# Side-chain replacements in a nanobody against nitrogen regulatory protein P-II

The target is bacterial nitrogen regulatory protein P-II: MIKIEAIVRTSRFEAVKDALTQIGIQGITVSEVKGCGKQKGAVEHYRGSEYEIILHPKVKIEIVTVKDNMDKIIAAIEYGARTGEIGDGKIFVSEIIEAVQVRTGQRGVGVL

The starting binder is a nanobody, numbered sequentially and not by an antibody scheme: EVQLVESGGGLVQAGGSLRLSCVASGIILGNGMMAWYRQPPGNERDWVATILGTRTDYADSVKGRFTVSRDNAKNTLYLQMNSLEPEDTATYYCWDVINDIWGQGTLVTVSS

Predicted starting complex, target first:
């Protein structure tokens, strides 16, 4: 089992959702977040002083799924989110060691 | 059995053009997500282009020179490659993203 986390432009979320739907992925969790990456807003000078980190609104998309879905989900997120400009976001994949359905206490990939 | 078969590769001089075909059998491509990748000699596969429905996206290195299209009546994905450069030398693969099926590849060699 894997978790795929994508941080993308808010303006690109609908395109990502549409692409994920077309490849048959529907179980997603979405949150509004703020972040900065390698954009030049992290350290700025103003009147000779170092400046605060500037955070931008982003959307985080979380998908927990089987490993066989990894490549197609990454492709769909890239397709939906890519503009070609700095700040398009990042995709992280991590291993999930256990999933538990709260209602039943059932465990493993079958609860997804 | 579902298969994707690429063709149209060959030797071409720099500045020339080629059109690659990817013919599907055993499945209908429809408006699903399809992609072109390429593997330069001794390197990993690099993304080239993606199509979903009528919408397309391209790697920066090929944008403006390559065009992806499909012909649903022929169950075929195309890659029109113009203004070819020696750096475009690679084996080109098509990928049916939904079904996770790759073709066997077609070799393109661009000589200076």
């Amino acid at each position: 089992m894997i978790k795929i986390e994508a941080i993308v432009r808010t303006s690109r979320f609908e395109a990502v959702k549409d692409a994920l739907t077309q490849i048959g992925i529907q179980g997603i969790t979405v949150s509004e977040v703020k972040g900065c990456g390698k954009q030049k807003g992290a350290v700025e000078h103003y009147r000779g002083s170092e400046y605060e980190i500037i955070l931008h609104p982003k959307v985080k998309i979380e998908i927990v799924t089987v490993k066989d879905n990894m490549d197609k989900i990454i492709a769909a997120i890239e397709y939906g989110a890519r503009t070609g400009e700095i700040g398009d976001g990042k995709i992280f994949v991590s291993e999930i060691i256990e999933a538990v359905q709260v209602r039943t206490g059932q465990r493993g990939v079958g609860v997804l | 059995e579902v298969q994707l078969v690429e063709s149209g590769g060959g030797l071409v001089q720099a500045g020339g053009s080629l059109r690659l075909s990817c013919v599907a059998s055993g499945i209908i491509l429809g408006n699903g997500m399809m992609a072109w990748y390429r593997q330069p000699p001794g390197n990993e596969r690099d993304w080239v282009a993606t199509i979903l429905g009528t919408r397309t996206d391209y790697a920066d290195s090929v944008k403006g020179r390559f065009t992806v299209s499909r012909d649903n009546a022929k169950n075929t994905l195309y890659l029109q490659m113009n203004s070819l450069e020696p750096e475009d030398t690679a084996t080109y693969y098509c990928w049916d993203v939904i079904n996770d099926i790759w073709g066997q590849g077609t070799l393109v060699t661009v000589s200076s």

All structures and binding outcomes here are computed, and none has been tested by experiment.

1. The first design makes the replacement D57->Q in the binder's CDR2, where D57 rests against target Y79 and forms a salt bridge with target R82. The change is predicted to increase affinity for the target. Q57 touches both residues and hydrogen-bonds to R82 and to the Y79 backbone, while binder R55 gives up its own bond to that backbone. An amide can both donate and accept hydrogen bonds, which may suit this spot. This design becomes the parent sequence, on which further replacements are made.

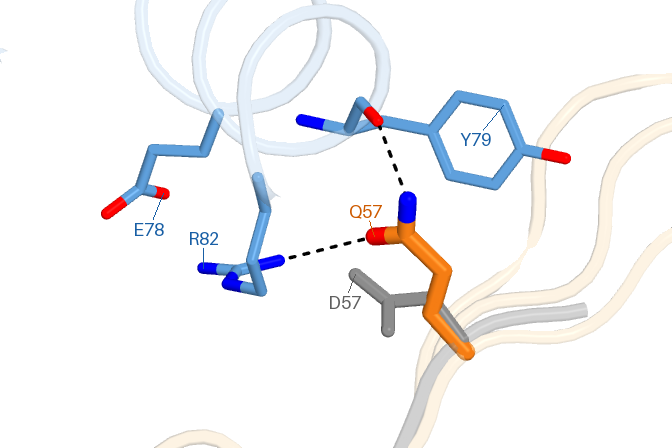
D57->Q near target E78, Y79 and R82, with the old side chain gray, the new one orange and target residues blue. Throughout, dashed lines are the polar contacts of just the one model drawn; the text goes by what most predictions agree on, which may be fewer bonds.

2. T50->I/V97->P alters a CDR2 threonine that touches target Y79 and a CDR3 valine that touches target K72. Per the model, the pair probably impairs recognition severely. No reliable binding arrangement emerges. Proline may distort CDR3, or isoleucine may crowd Y79, but the two effects cannot be separated. The parent sequence stays.

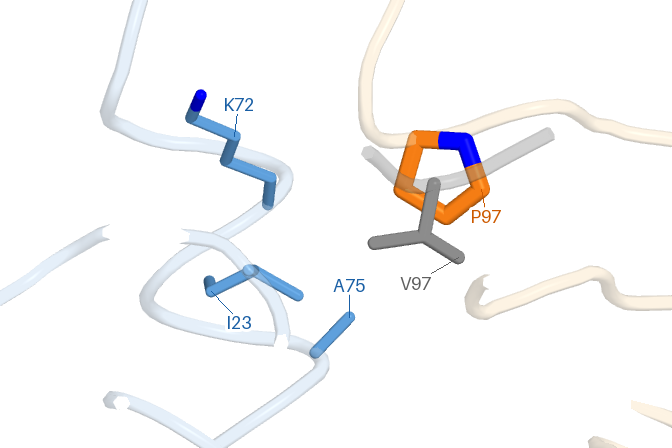
V97->P with target I23, K72 and A75.

3. R55->T replaces a CDR2 arginine that only grazes target Y79 in the parent sequence. With it, the modeled binder appears to hold the target about as tightly. T55 lies against Y79 and hydrogen-bonds to it through its own backbone, an interaction that needs no long, charged side chain. These contacts bring no evident gain, and R55 is kept.

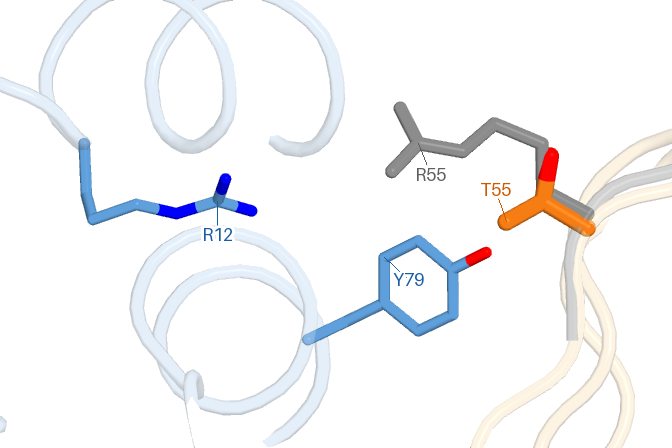
R55->T with target R12 and Y79.

4. M33->D/Q57->K introduces two charges. M33, in CDR1, sits among target I23, A76 and Y79, while Q57 bonds to target Y79 and R82. This variant is predicted to be a far weaker binder than the parent sequence, and it cannot be placed on the target with confidence. Burying aspartate in a nonpolar patch is costly, and lysine could repel R82, so either or both may be responsible. Neither is kept.

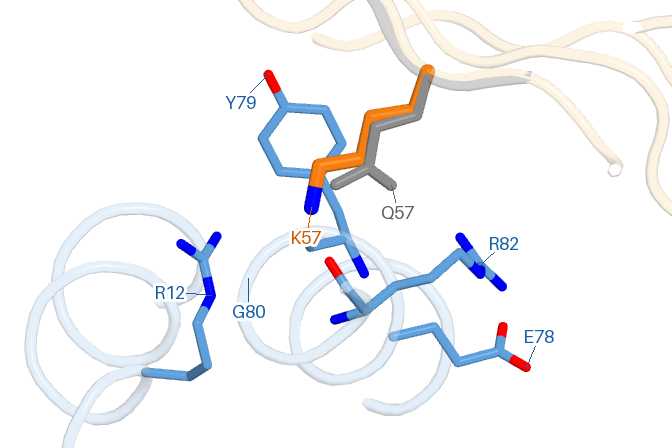
Q57->K, overlaid on the parent's pose, with target R12, E78, Y79, G80 and R82.

5. The next change is M33->L/I98->K. Binder M33 contacts target I23, A76 and Y79, and I98, in CDR3, contacts target Q22 and I23. The predicted outcome for binding is an improvement. L33 keeps the methionine's partners, K98 touches I23 but not Q22, and binder V97 now reaches I23 too. Leucine may fill the same space with less flexibility to lose, and lysine may offer its carbon chain to I23 while leaving its charge in water. Neither can be credited alone, and both enter the parent sequence.

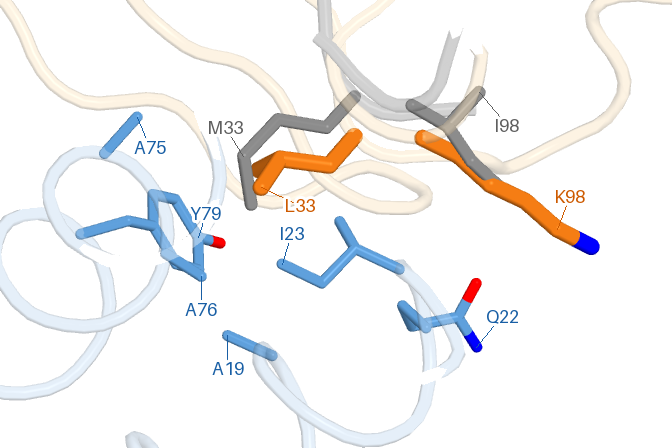
M33->L/I98->K with target A19, Q22, I23, A75, A76 and Y79.

6. L33->D/T50->N changes two binder residues that meet target Y79, with L33 also touching target I23 and A76. The variant is expected to bind far less avidly than the parent sequence. Its position on the target is too uncertain to read contacts from. As in design 4, a charge facing the nonpolar patch is a plausible cause, though again it comes with a second replacement. The design is dropped.

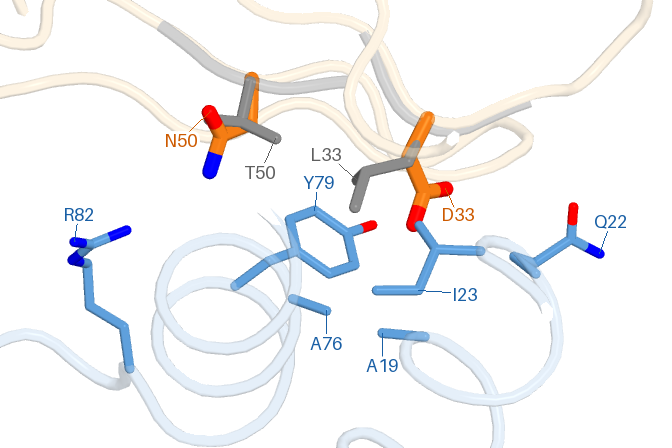
L33->D/T50->N, overlaid on the parent's pose, with target A19, Q22, I23, A76, Y79 and R82.

7. L33->V shortens the binder side chain that spans target I23, A76 and Y79. The change greatly decreases predicted affinity. V33 reaches only I23, leaving A76 and Y79 untouched. Nonpolar character alone therefore seems insufficient here: the side chain must also extend across the patch. L33 stays.

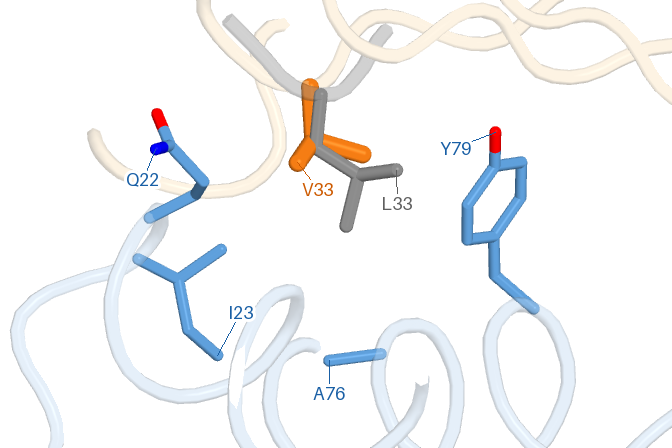
L33->V with target Q22, I23, A76 and Y79.

8. R55->S/Q57->D changes two CDR2 residues. In the current parent sequence, R55 lies near the like charge of target R12, leans on target Y79 and bonds to it through the binder's backbone, while Q57 bonds to R82 and the Y79 backbone. Per the model, the pair probably impairs recognition. S55 scarcely reaches Y79, and D57 regains the salt bridge with R82 but lacks the bond to the Y79 backbone. Loosening the hold on Y79 at both positions may explain the decline. Neither replacement is adopted.

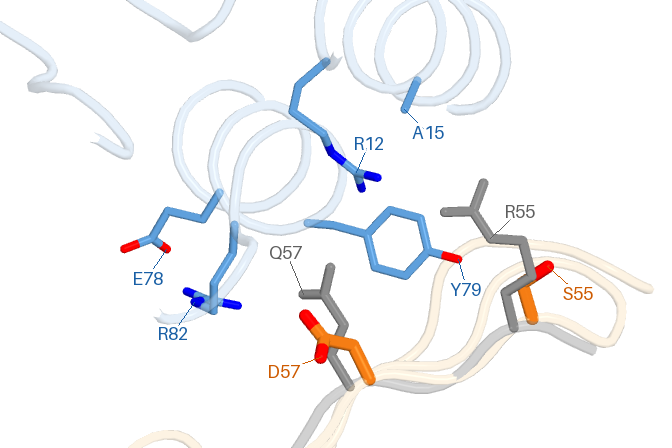
R55->S/Q57->D with target R12, A15, E78, Y79 and R82.

9. I28->T affects a CDR1 residue with no lasting target contact. With it, the binder appears in the model to bind just as tightly. T28 also stays clear of the target, which probably explains the tolerance. Binder R55 is no longer close to target R12, without apparent benefit, and the parent sequence is unchanged.

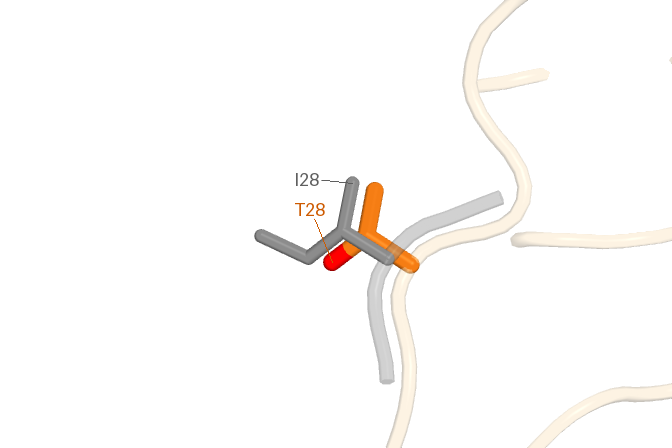
I28->T, with no target residue near enough to draw.

10. W95->L replaces the CDR3 tryptophan that covers target D71, K72 and A75. The variant is predicted to be a much weaker binder, and no dependable complex is obtained. Because this is a single replacement, the loss traces to position 95. The broad indole ring probably covers this stretch of helix, or supports CDR3, in a way that leucine cannot. W95 stays.

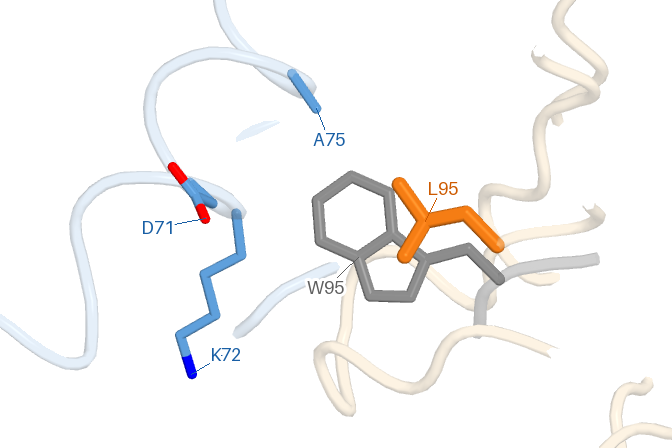
W95->L with target D71, K72 and A75.

11. The binder next receives R55->V, removing the arginine that touches target Y79 and sits near target R12. The computed outcome is essentially no change. V55 keeps both the contact and the backbone hydrogen bond with Y79 and removes the charge near R12, while binder V97 loses touch with target I23. Together with design 3, this suggests that position 55 can do its job without arginine's length or charge. The parent sequence is retained.

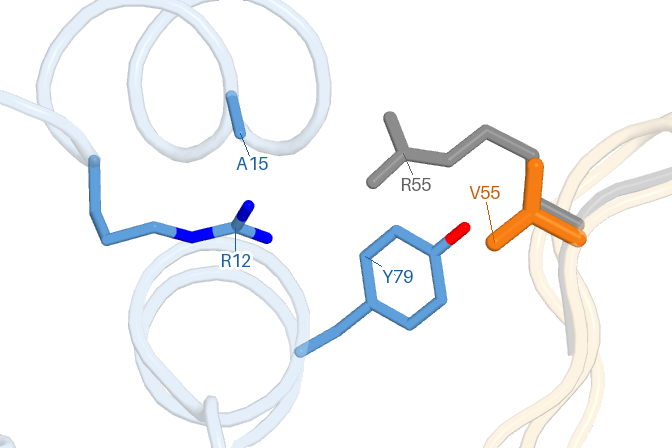
R55->V with target R12, A15 and Y79.

12. T50->W/W95->R enlarges the binder residue beside target Y79 and puts a positive charge where tryptophan covers target D71, K72 and A75. The variant is predicted to bind far less avidly than the parent sequence, with no trustworthy placement on the target. Given design 10, losing W95 could be enough, and arginine might also repel K72. This pair cannot show what W50 contributes. It is set aside.

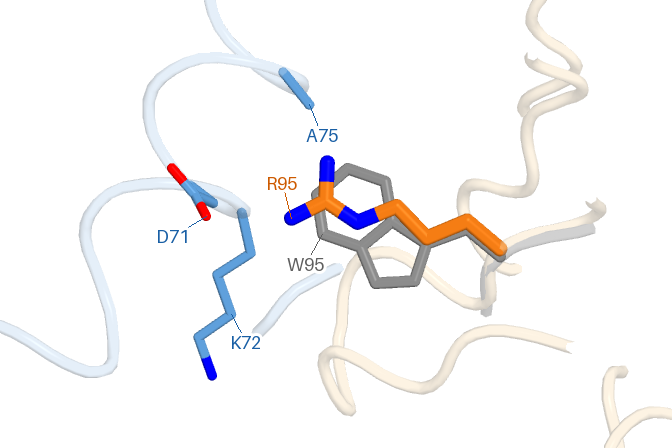
W95->R with target D71, K72 and A75.

13. Q57->D, now on its own, restores the starting residue where glutamine bonds to target R82 and the Y79 backbone. The change does not appreciably alter predicted affinity. D57 touches Y79 and forms its salt bridge with R82. Glutamine's advantage in design 1 thus seems to depend on the surrounding sequence, and the decline in design 8 probably comes from S55, alone or combined with D57. Q57 is kept.

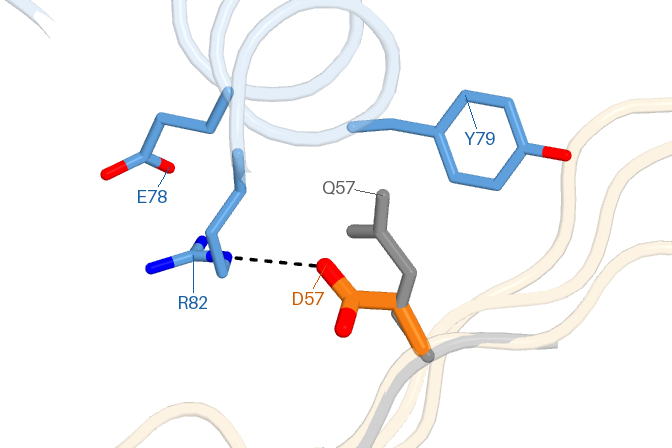
Q57->D with target E78, Y79 and R82.

14. T56->Y/V97->Y brings two aromatic rings into the binder. T56, in CDR2, has no consistent target contact, whereas V97 touches target I23 and K72. Per the model, the pair probably harms recognition greatly, and the binding geometry is left unresolved. Tyrosine may be too large for the valine's place between I23 and K72, although an effect of Y56 cannot be excluded. Neither is carried forward.

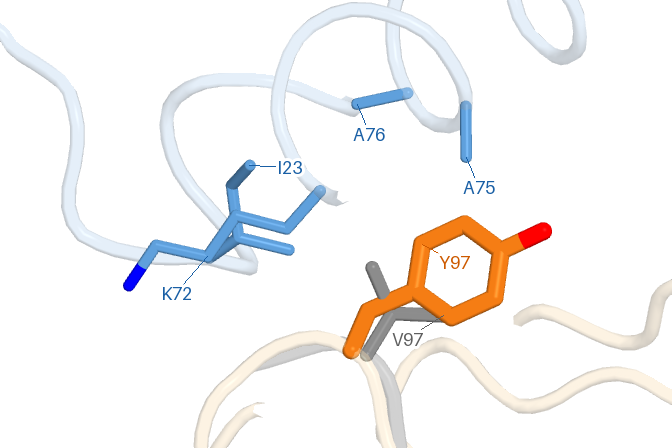
V97->Y with target I23, K72, A75 and A76.

15. N31->G removes a CDR1 side chain that just brushes target Q22. With it, the binder is predicted to bind about as tightly. G31 makes no stable target contact, and binder R55 is again no longer near target R12. The light touch on Q22 apparently contributes little. The parent sequence keeps N31.

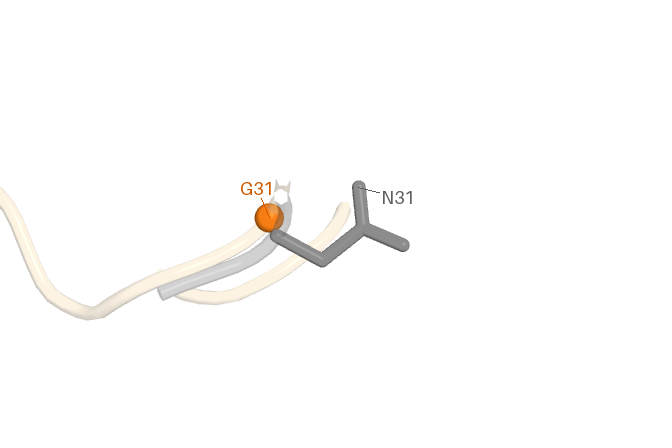
N31->G, with no target residue near enough to draw.

16. T56->A trims a CDR2 residue that lies between binder R55 and Q57 but makes no sustained contact with the target. The variant is predicted to be a stronger binder than the parent sequence. A56 does not engage the target either, so the contacts do not explain the gain. An effect on the shape of CDR2 is possible but unproven. A56 joins the parent sequence.

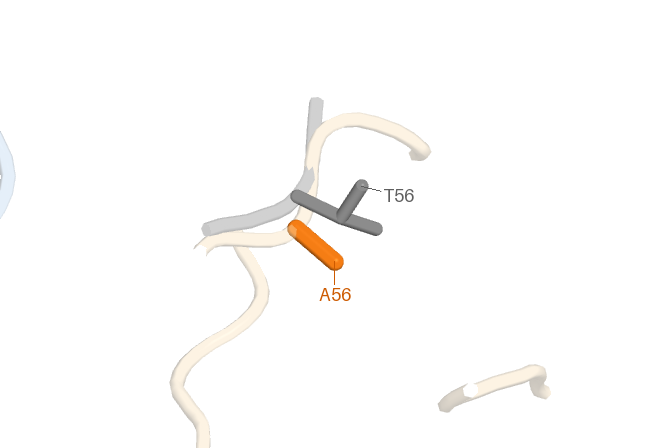
T56->A, with no target residue near enough to draw.

17. The next replacement, L33->Y, puts a larger side chain where binder L33 meets target I23, A76 and Y79. The predicted outcome is a steep decline. Y33 keeps those contacts and adds hydrogen bonds to the backbone of target A75 and A76, but binder L52 loses contact with target A19. The ring may wedge the surfaces apart, so extra hydrogen bonds need not mean a better fit. With design 7, this points to a narrow size range at position 33, and leucine stays.

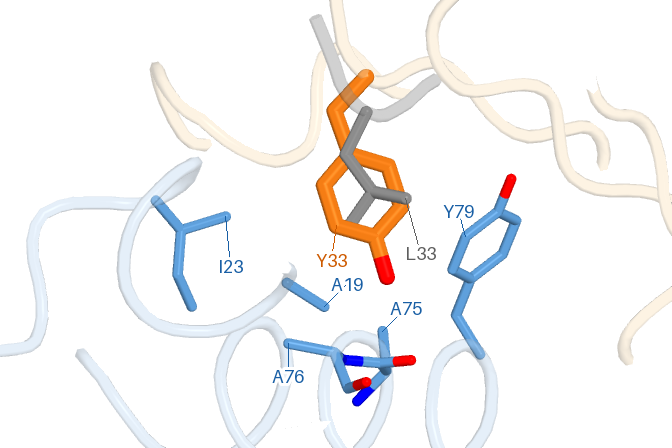
L33->Y with target A19, I23, A75, A76 and Y79.

18. Q57->W places a bulky ring where the binder's glutamine bonds to target R82 and the Y79 backbone. The variant is expected to bind much less avidly than the parent sequence, and the model finds no convincing complex. Tryptophan probably neither fits the space nor accepts hydrogen bonds from R82 as glutamine and aspartate can. Q57 remains.

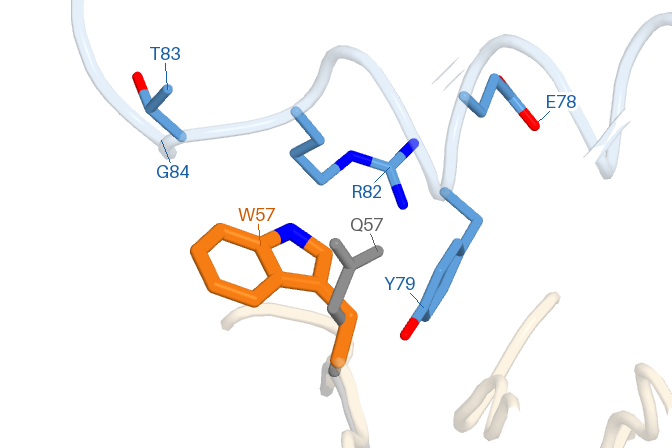
Q57->W with target E78, Y79, R82, T83 and G84.

19. T50->W, this time alone, enlarges the binder residue that touches target Y79. The change decreases predicted affinity. W50 contacts target E78 as well as Y79, and target R82 changes partners: it leaves binder Q57 for a hydrogen bond with the backbone of binder Y58 and a salt bridge with binder D60. The added bulk seems to force a less favorable arrangement. The loss is milder than in design 12, consistent with W95->R doing harm there, although the parents differ at position 56. T50 is kept.

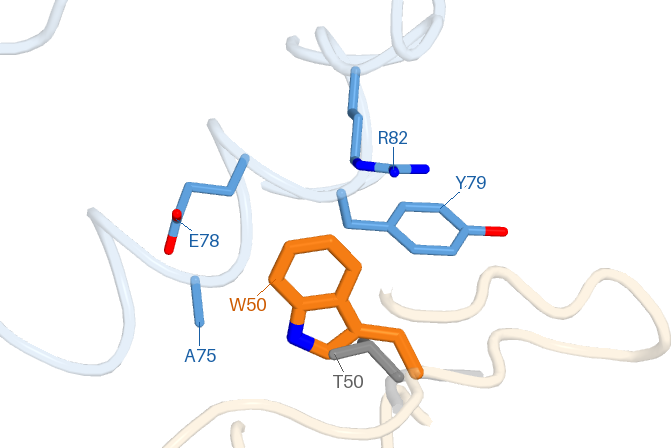
T50->W with target A75, E78, Y79 and R82.

The best design overall is design 16, which carries M33->L/T56->A/D57->Q/I98->K. It is predicted to bind far better than the starting nanobody, and its interface is modeled with confidence.

Its sequence is: EVQLVESGGGLVQAGGSLRLSCVASGIILGNGLMAWYRQPPGNERDWVATILGTRAQYADSVKGRFTVSRDNAKNTLYLQMNSLEPEDTATYYCWDVKNDIWGQGTLVTVSS

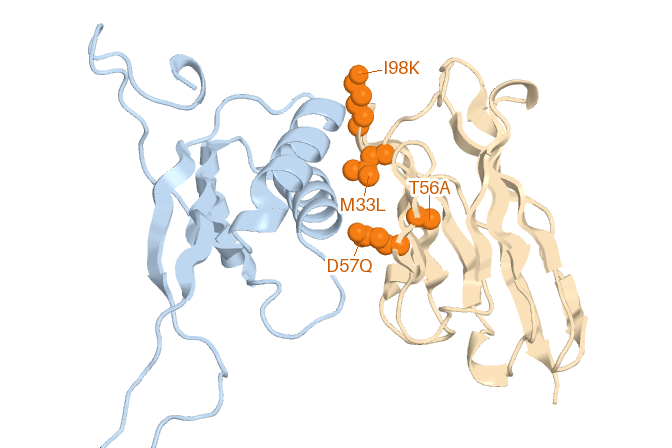
The whole final complex, with the target pale blue, the binder pale orange and the side chains that differ from the start as orange spheres.

The predictions favor a binder that fits closely over the helical surface formed by target I23, A76 and Y79. Binder position 33 calls for a medium-sized nonpolar side chain such as leucine or methionine, since valine appears too short and tyrosine too large. Both designs with aspartate there also fare poorly. In CDR3, the model favors tryptophan at 95 over target D71, K72 and A75. It keeps a compact valine at 97 against target I23 and K72, with K98 also reaching I23.

Around target Y79 and R82, the predictions favor threonine over tryptophan at binder position 50, and a modest polar partner for R82 at 57, either glutamine or, in the later sequence, aspartate. Position 55 accepts arginine, threonine or valine, each able to keep a backbone hydrogen bond to Y79, while serine is doubtful. Alanine is preferred to threonine at 56 for reasons the contacts do not reveal, and the replacements at 28 and 31 make little difference. Binder W47 meets target R82, and binder L52 meets target A19, Q22 and Y79, but neither is varied. The main things to avoid are shrinking the side chains at 33 and 95 and forcing large rings into 33, 50 or 57. On the weaker evidence of paired replacements, the predictions also disfavor negative charge at 33, positive charge at 57 or 95, and proline or tyrosine at 97.